The target is the chemotaxis protein CheY from Sphingobium yanoikuyae.

Target sequence: MNRSILVVEDDPVIAQLLVEMLEQAHYVVDGPHATLSDGVEAVARNMPAGAVLDIRLKREDVGLLADDLELYDIPYLFCSGDCQDFRVRPGG

Starting minibinder: MKEIIIEYKILKSDLPELAEIIIEGFDYVKNNPSATVEISLTPVPDPDTGEPYVLIRQRIRQRQ

Here is the predicted structure of the unmutated complex.
């Protein structure tokens, strides 16, 4: 029984890292999706086994996606791409 | 409220181990419905070898 991992992330560096790590571990990835609305549509088409959601999407209507995931008992976690913020602030 | 912080350093050549941290996070949330999990990914070059690695900070928060 093979279910996908949903990835909703608009930072292409972080999205590529997430997809690469999951696929190399032999998980099927649904994404990356750059918007919450694409994520909602993805869940409607195929219920994933779990979801990784960009934490910056909390300022958008992430509640609709999270509500759907909770309704279907799909575990989800938030991910941030601190690497770009960390890299652009050297030493101060 | 409880907060647990776990930090990992994983070489990019070891990406499958990185994925297992995510999968374990799903299992944790499934077994602990009041918990939230945040993962921070910081890709950095290793200054000694030049091979990139990923710093992972996993923040688990749980209401009682």
């Amino acid at each position: 029984m093979n279910r996908s991992i949903l990835v909703v992330e608009d930072d292409p560096v972080i999205a590529q890292l997430l997809v690469e790590m999951l696929e190399q571990a032999h998980y099927v990835v649904d994404g990356p999706h750059a918007t919450l609305s694409d994520g909602v549509e993805a869940v409607a088409r195929n219920m994933p086994a779990g979801a990784v959601l960009d934490i910056r999407l909390k300022r958008e209507d992430v509640g609709l996606l999270a509500d759907d995931l909770e309704l279907y008992d799909i575990p989800y976690l938030f991910c941030s791409g601190d690497c770009q913020d960390f890299r652009v602030r050297p030493g101060g | 409220m409880k907060e647990i912080i776990i930090e990992y350093k994983i070489l990019k050549s070891d990406l499958p181990e990185l994925a297992e941290i995510i999968i374990e996070g799903f299992d944790y949330v499934k077994n602990n419905p009041s918990a939230t999990v945040e993962i921070s990914l910081t890709p950095v070059p290793d200054p000694d070898t030049g091979e990139p690695y990923v710093l992972i900070r996993q923040r688990i928060r749980q209401r009682q």

Every structure here is a prediction, and every verdict on binding is computed from those structures, not measured.

What happens with L41F, in the binder's second strand? The design ranks about the same as the start, which stays the best design so far. Leucine lies against target L17, L18 and C79 while its backbone hydrogen-bonds to S80. Phenylalanine trades C79 for M21 and adds a backbone bond to D82, but binder T42 loses target F86. This hydrophobic patch appears to accept a larger side chain without rewarding it.

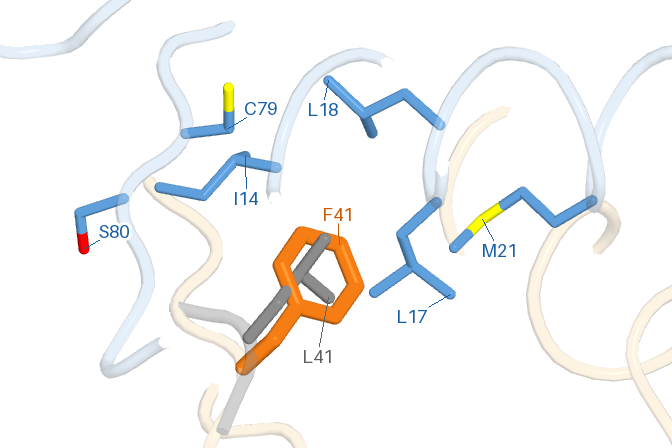
L41F beside target L17, L18, M21 and C79, with the old side chain gray, the new one orange and target residues blue. Here and below, any dashes link polar atoms that lie close in one sampled model; the text follows the consensus of the predictions, so the two can differ.

How does the binder fare with L15F+V37E, in its first helix and second strand? It ranks worse, and the pose shifts. F15 keeps leucine's contacts with target E20, M21 and Q24 and adds L17. E37, like valine, touches target L77 and bonds to the F78 backbone. A charge beside a leucine may be costly, but the bulkier ring could also be responsible.

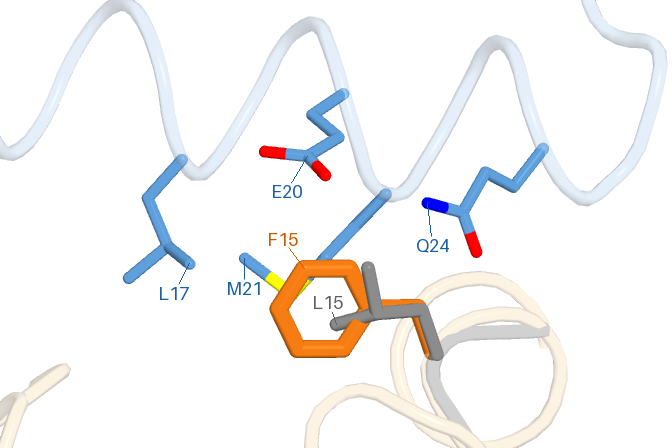
L15F with target L17, E20, M21 and Q24.

And I22A+L41V, which shrinks two hydrophobic side chains? Predicted affinity decreases sharply, and the binder can no longer be placed reliably. In the first helix, I22 only grazes target L18, M21, V52 and L77, whereas L41 sits firmly against L17, L18 and C79. Shortening both plausibly leaves this nonpolar surface poorly filled, though their shares of the loss are unknown.

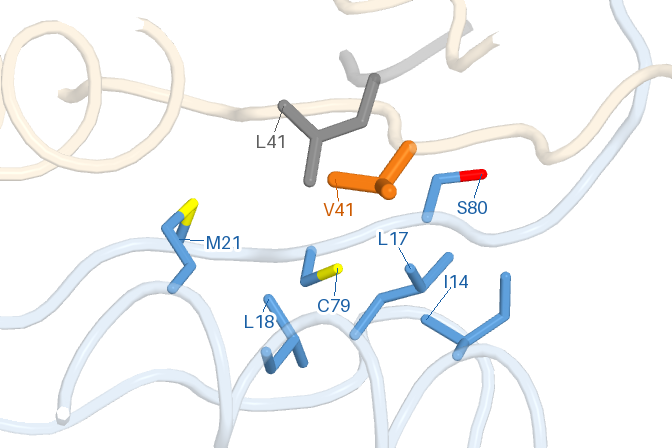
L41V with target L17, L18, C79 and their neighbours.

What about K12R, in the loop before the first helix? Predicted affinity increases, making this the best design so far. Lysine forms a salt bridge with target E20; arginine keeps it and also leans on L17. Its longer reach and flat charged tip probably let it serve both partners. The pose adjusts too: binder A19, I23 and V29 gain target Q24, A25 and L77 respectively, while L15 loses M21, P16 loses A25 and A19 loses L22.

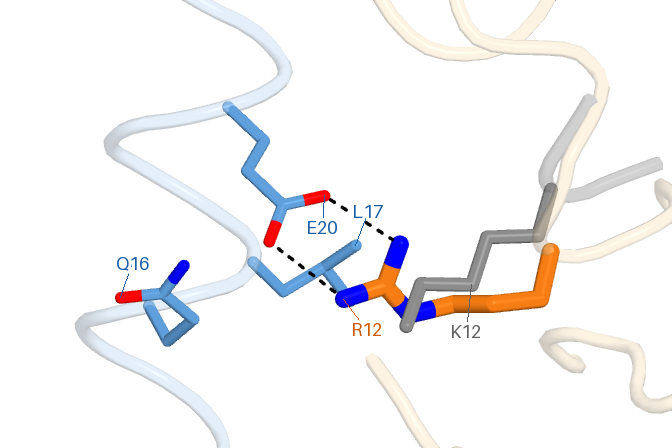
K12R with target Q16, L17 and E20.

With R12 carried forward, what does L15V+T42I do? The design ranks worse, with another shift in pose. Valine exchanges leucine's contact with target E20 for M21, and binder P16 and A19 come away from target Q24. Position 42, on the second strand, only skims target D82 before the edit and G81 and D82 after it. The short, branched valine may seat the helix less well, but this pair cannot establish that.

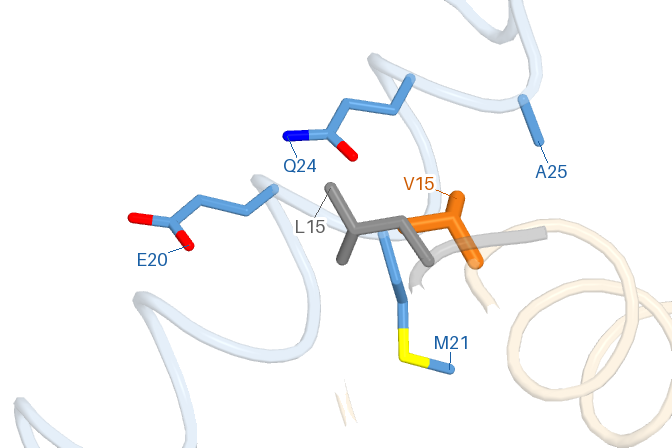
L15V with target E20, M21, Q24 and A25.

Where does R12N+V37L land? Far below the best design so far. Asparagine, short and neutral, makes no lasting contact, so the salt bridge to target E20 and the contact with L17 both vanish, and the pose moves. L37 retains valine's contact with target L77 and backbone bond to F78. The contacts point toward the lost arginine, although V37L may contribute.

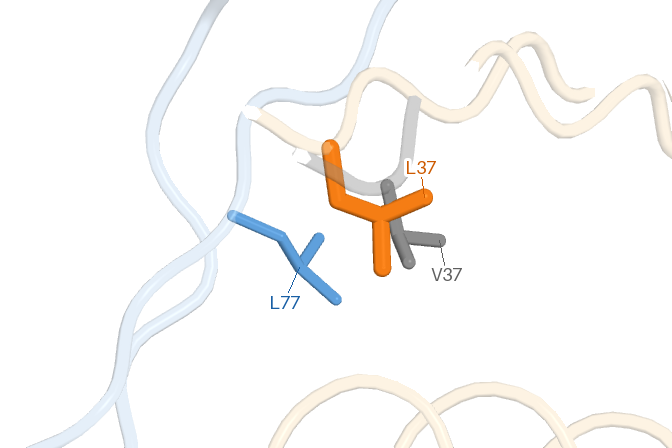
V37L next to target L77.

What comes of M1P+I22L? It ranks better and becomes the best design so far. Neither residue at the binder's first position has a stable contact with the target, and L22 meets target M21 and L22 just as isoleucine does. Nearby, binder A19 gains target M21, and I23 gains Y27. Leucine generally suits a helix better than isoleucine and may settle this one against the target, but the effects of the two edits cannot be separated.

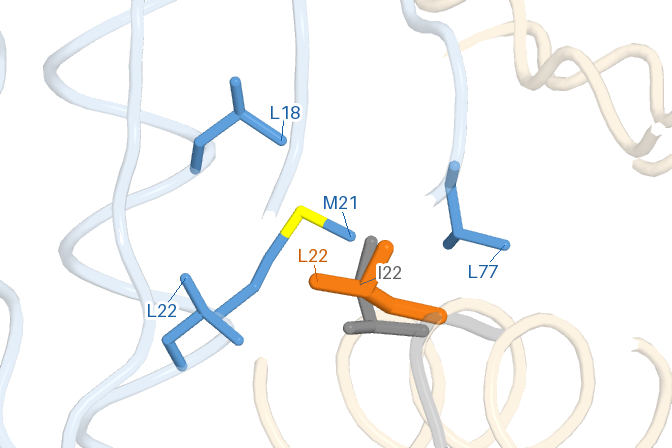
I22L among target L18, M21, L22 and L77.

Keeping P1 and L22, what follows from R12H+E38R? Predicted affinity decreases. Histidine still touches target L17 but forms no salt bridge with E20. On the second strand, E38 rests on target I55 and F78 and hydrogen-bonds to S80, whereas arginine retains only F78. Each edit removes a polar interaction, so either could account for the decline.

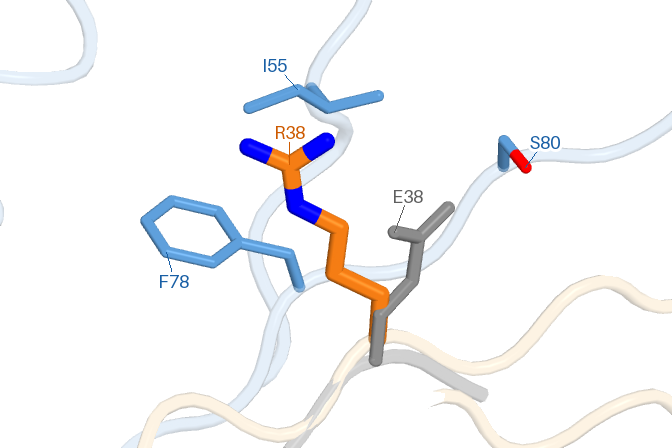
E38R with target I55, F78 and S80.

How about F26R+I39V? This design ranks far worse, with no dependable model of the complex. From the first helix, F26 nestles among target I5, G50, A51, V52, P75 and L77, a nonpolar pocket that offers little to a buried charge. I39 touches target L77 and makes backbone bonds to F78 and S80, bonds that valine could in principle keep. F26R is therefore the likelier cause, though it is not tested alone.

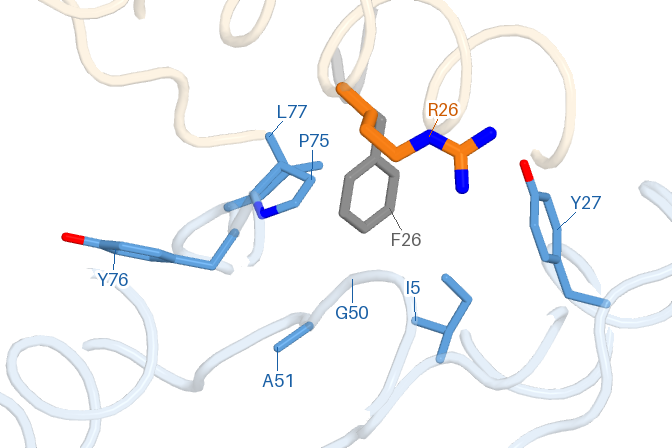
F26R, with the variant laid onto the earlier design's pose, near target I5, G50, A51, P75 and L77.

What does L15Q do by itself? It ranks worse. Leucine lies along target E20 and Q24, while glutamine holds only Q24, and binder L41 also loses target C79. Why might leucine suit polar neighbours? Glutamate and glutamine have nonpolar stems, which a compact hydrophobic side chain can cover.

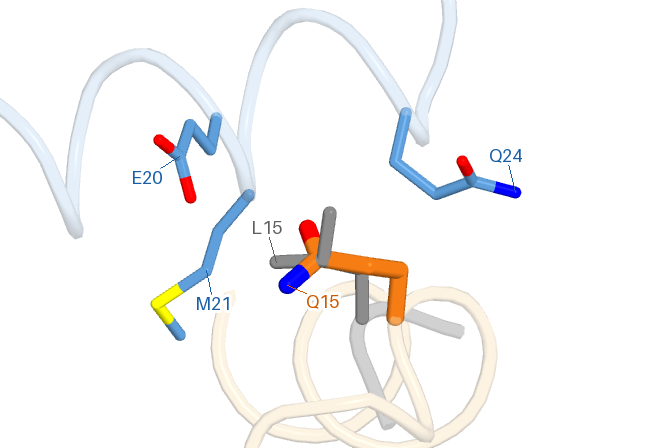
L15Q with target E20, M21 and Q24.

What is the effect of A19F, in the first helix? A large decrease in predicted affinity. Alanine tucks against target M21 and Q24; phenylalanine instead reaches L22, A25 and Y27. Meanwhile binder P16, I23 and V29 lose target Q24, A25 and L77 respectively. The helices seem to approach too closely here for a ring, whose own contacts come at its neighbours' expense.

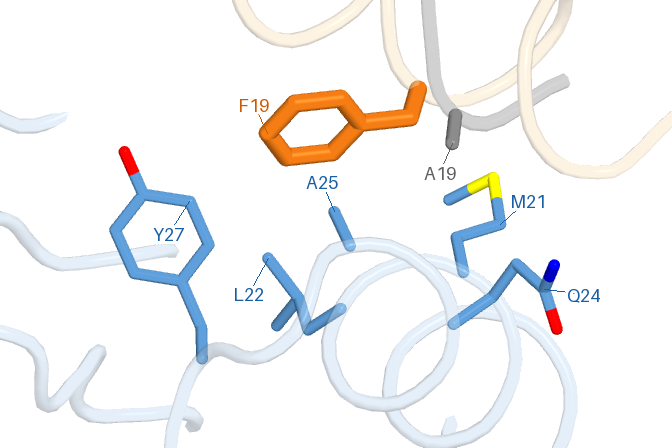
A19F with target M21, L22, Q24, A25 and Y27.

And E38W+L41G, both on the second strand? The design ranks far worse, and its placement on the target becomes uncertain. Glycine removes the side chain that now covers target I14, L17, L18, M21 and C79, and its flexibility may loosen the strand. Tryptophan replaces the glutamate bonded to target S80 with a bulky ring. Both are plausible costs, and the result echoes the earlier pair that also shrinks L41.

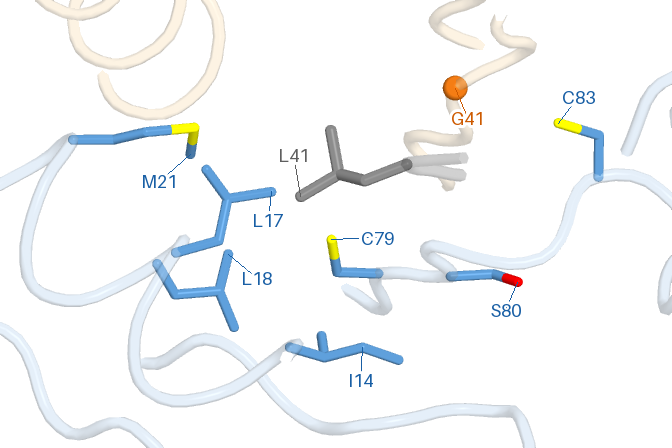
L41G with target I14, L17, L18, M21 and C79.

How does I23M compare? Predicted affinity is essentially unchanged, so the best design so far keeps its isoleucine. Both side chains extend from the first helix to target A25 and Y27, and binder I39 picks up target C79 without evident benefit. This spot seems tolerant of different hydrophobic shapes.

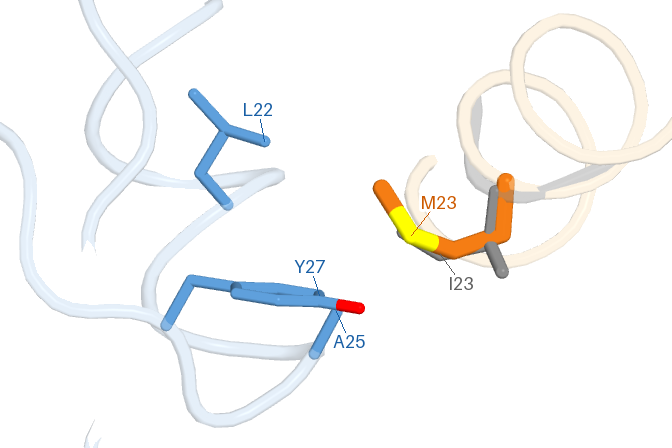
I23M with target L22, A25 and Y27.

What happens with L15H? It ranks worse. Histidine turns leucine's contact with target E20 into a hydrogen bond, keeps Q24 and adds M21, and binder E38 gains a salt bridge to target K58. However, binder P16 loses target Q24, and A19 loses both M21 and Q24. New polar bonds apparently do not make up for a less snug fit between the helices.

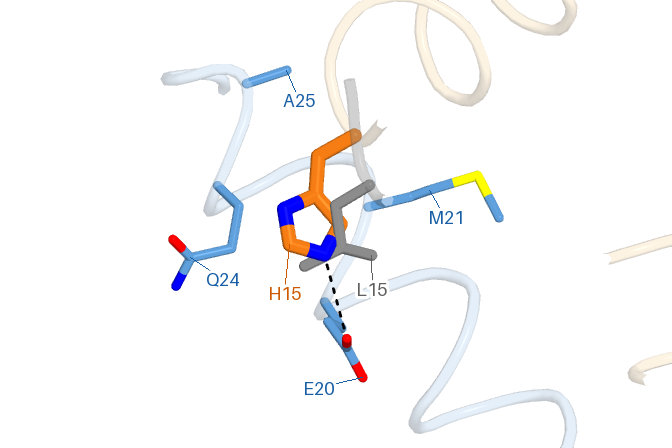
L15H with target E20, M21, Q24 and A25.

Where does K30R, further along the first helix, leave the ranking? About where it is, so lysine stays. K30 rests on target P75, while arginine only brushes it. The same swap helps at position 12, but here no salt bridge is involved, and the lighter contact seems to matter little.

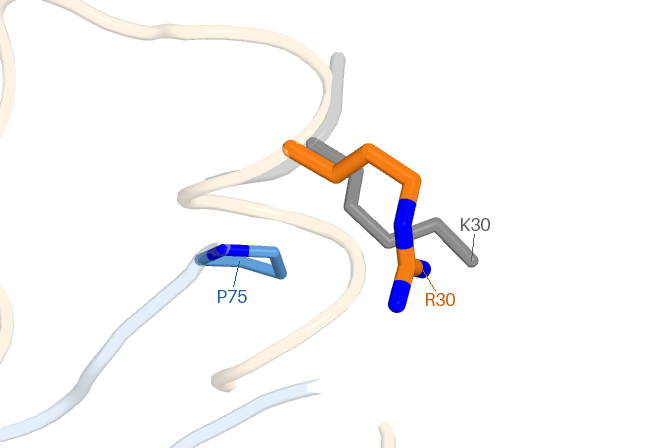
K30R next to target P75.

What results from E17G+I23V, both in the first helix? Predicted affinity increases, and this becomes the best design so far. Position 17 has no persistent target contact as glutamate or glycine. V23 meets target A25 and Y27 more lightly than isoleucine does, while binder L22 gains target L18. A smaller residue at 23 might let the helix settle closer, but the contacts explain little, and neither edit can take the credit alone.

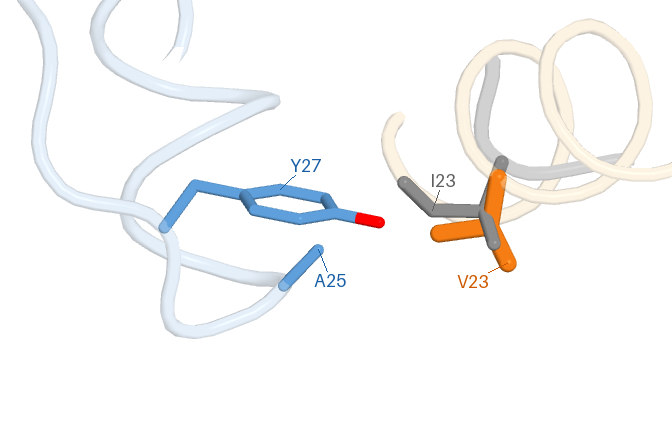
I23V with target A25 and Y27.

With G17 and V23 in place, what does L18Y+K30R do? The design ranks worse. Binder L18, in the first helix, sits against target M21, which tyrosine scarcely meets, and R30 makes only glancing contact with target A49 and P75. Binder L15 swaps target E20 and Q24 for L17, and binder L22 loses target L18. Since K30R alone is neutral in the earlier background, the bulky tyrosine is the likelier cause.

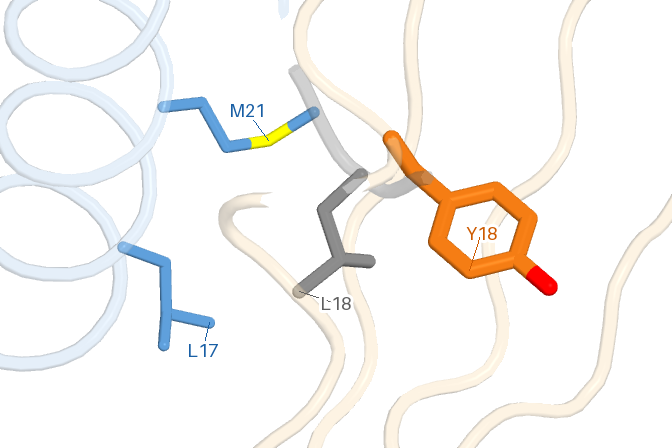
L18Y with target L17 and M21.

The best design overall carries M1P+K12R+E17G+I22L+I23V. It ranks far better than the start, and its interface is predicted with confidence.

Final sequence: PKEIIIEYKILRSDLPGLAEILVEGFDYVKNNPSATVEISLTPVPDPDTGEPYVLIRQRIRQRQ

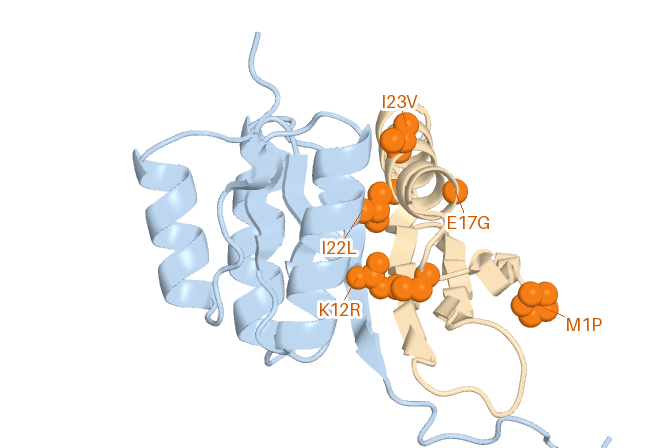
The final complex, with the target pale blue, the binder pale orange and side chains that differ from the start as orange spheres.

So what does this target want from a binder? The predictions favor a helix lying along its nonpolar surface and a strand pairing with its own, through backbone bonds from binder V37, I39 and L41 to target F78, S80 and D82. They favor large hydrophobic anchors: F26 in the pocket around target I5, V52 and L77, and leucine or phenylalanine at 41, against target L17, L18 and M21. At position 12 they favor arginine, which reaches both target E20 and L17. Along the helix, the preferred residues are leucine at 15, 18 and 22, a small alanine at 19 and a modest hydrophobic residue at 23. On the strand, the best design keeps V37 against target L77 and E38 bonded to S80.

The clearest things to avoid, by these predictions, are a bulky ring at 19 and a polar residue at 15. Paired edits also warn, less directly, against charging position 26, shrinking 41, enlarging 18 or giving up the salt bridge at 12. Above all, the predictions favor side chains that fit without displacing their neighbours, since a new contact often costs another elsewhere.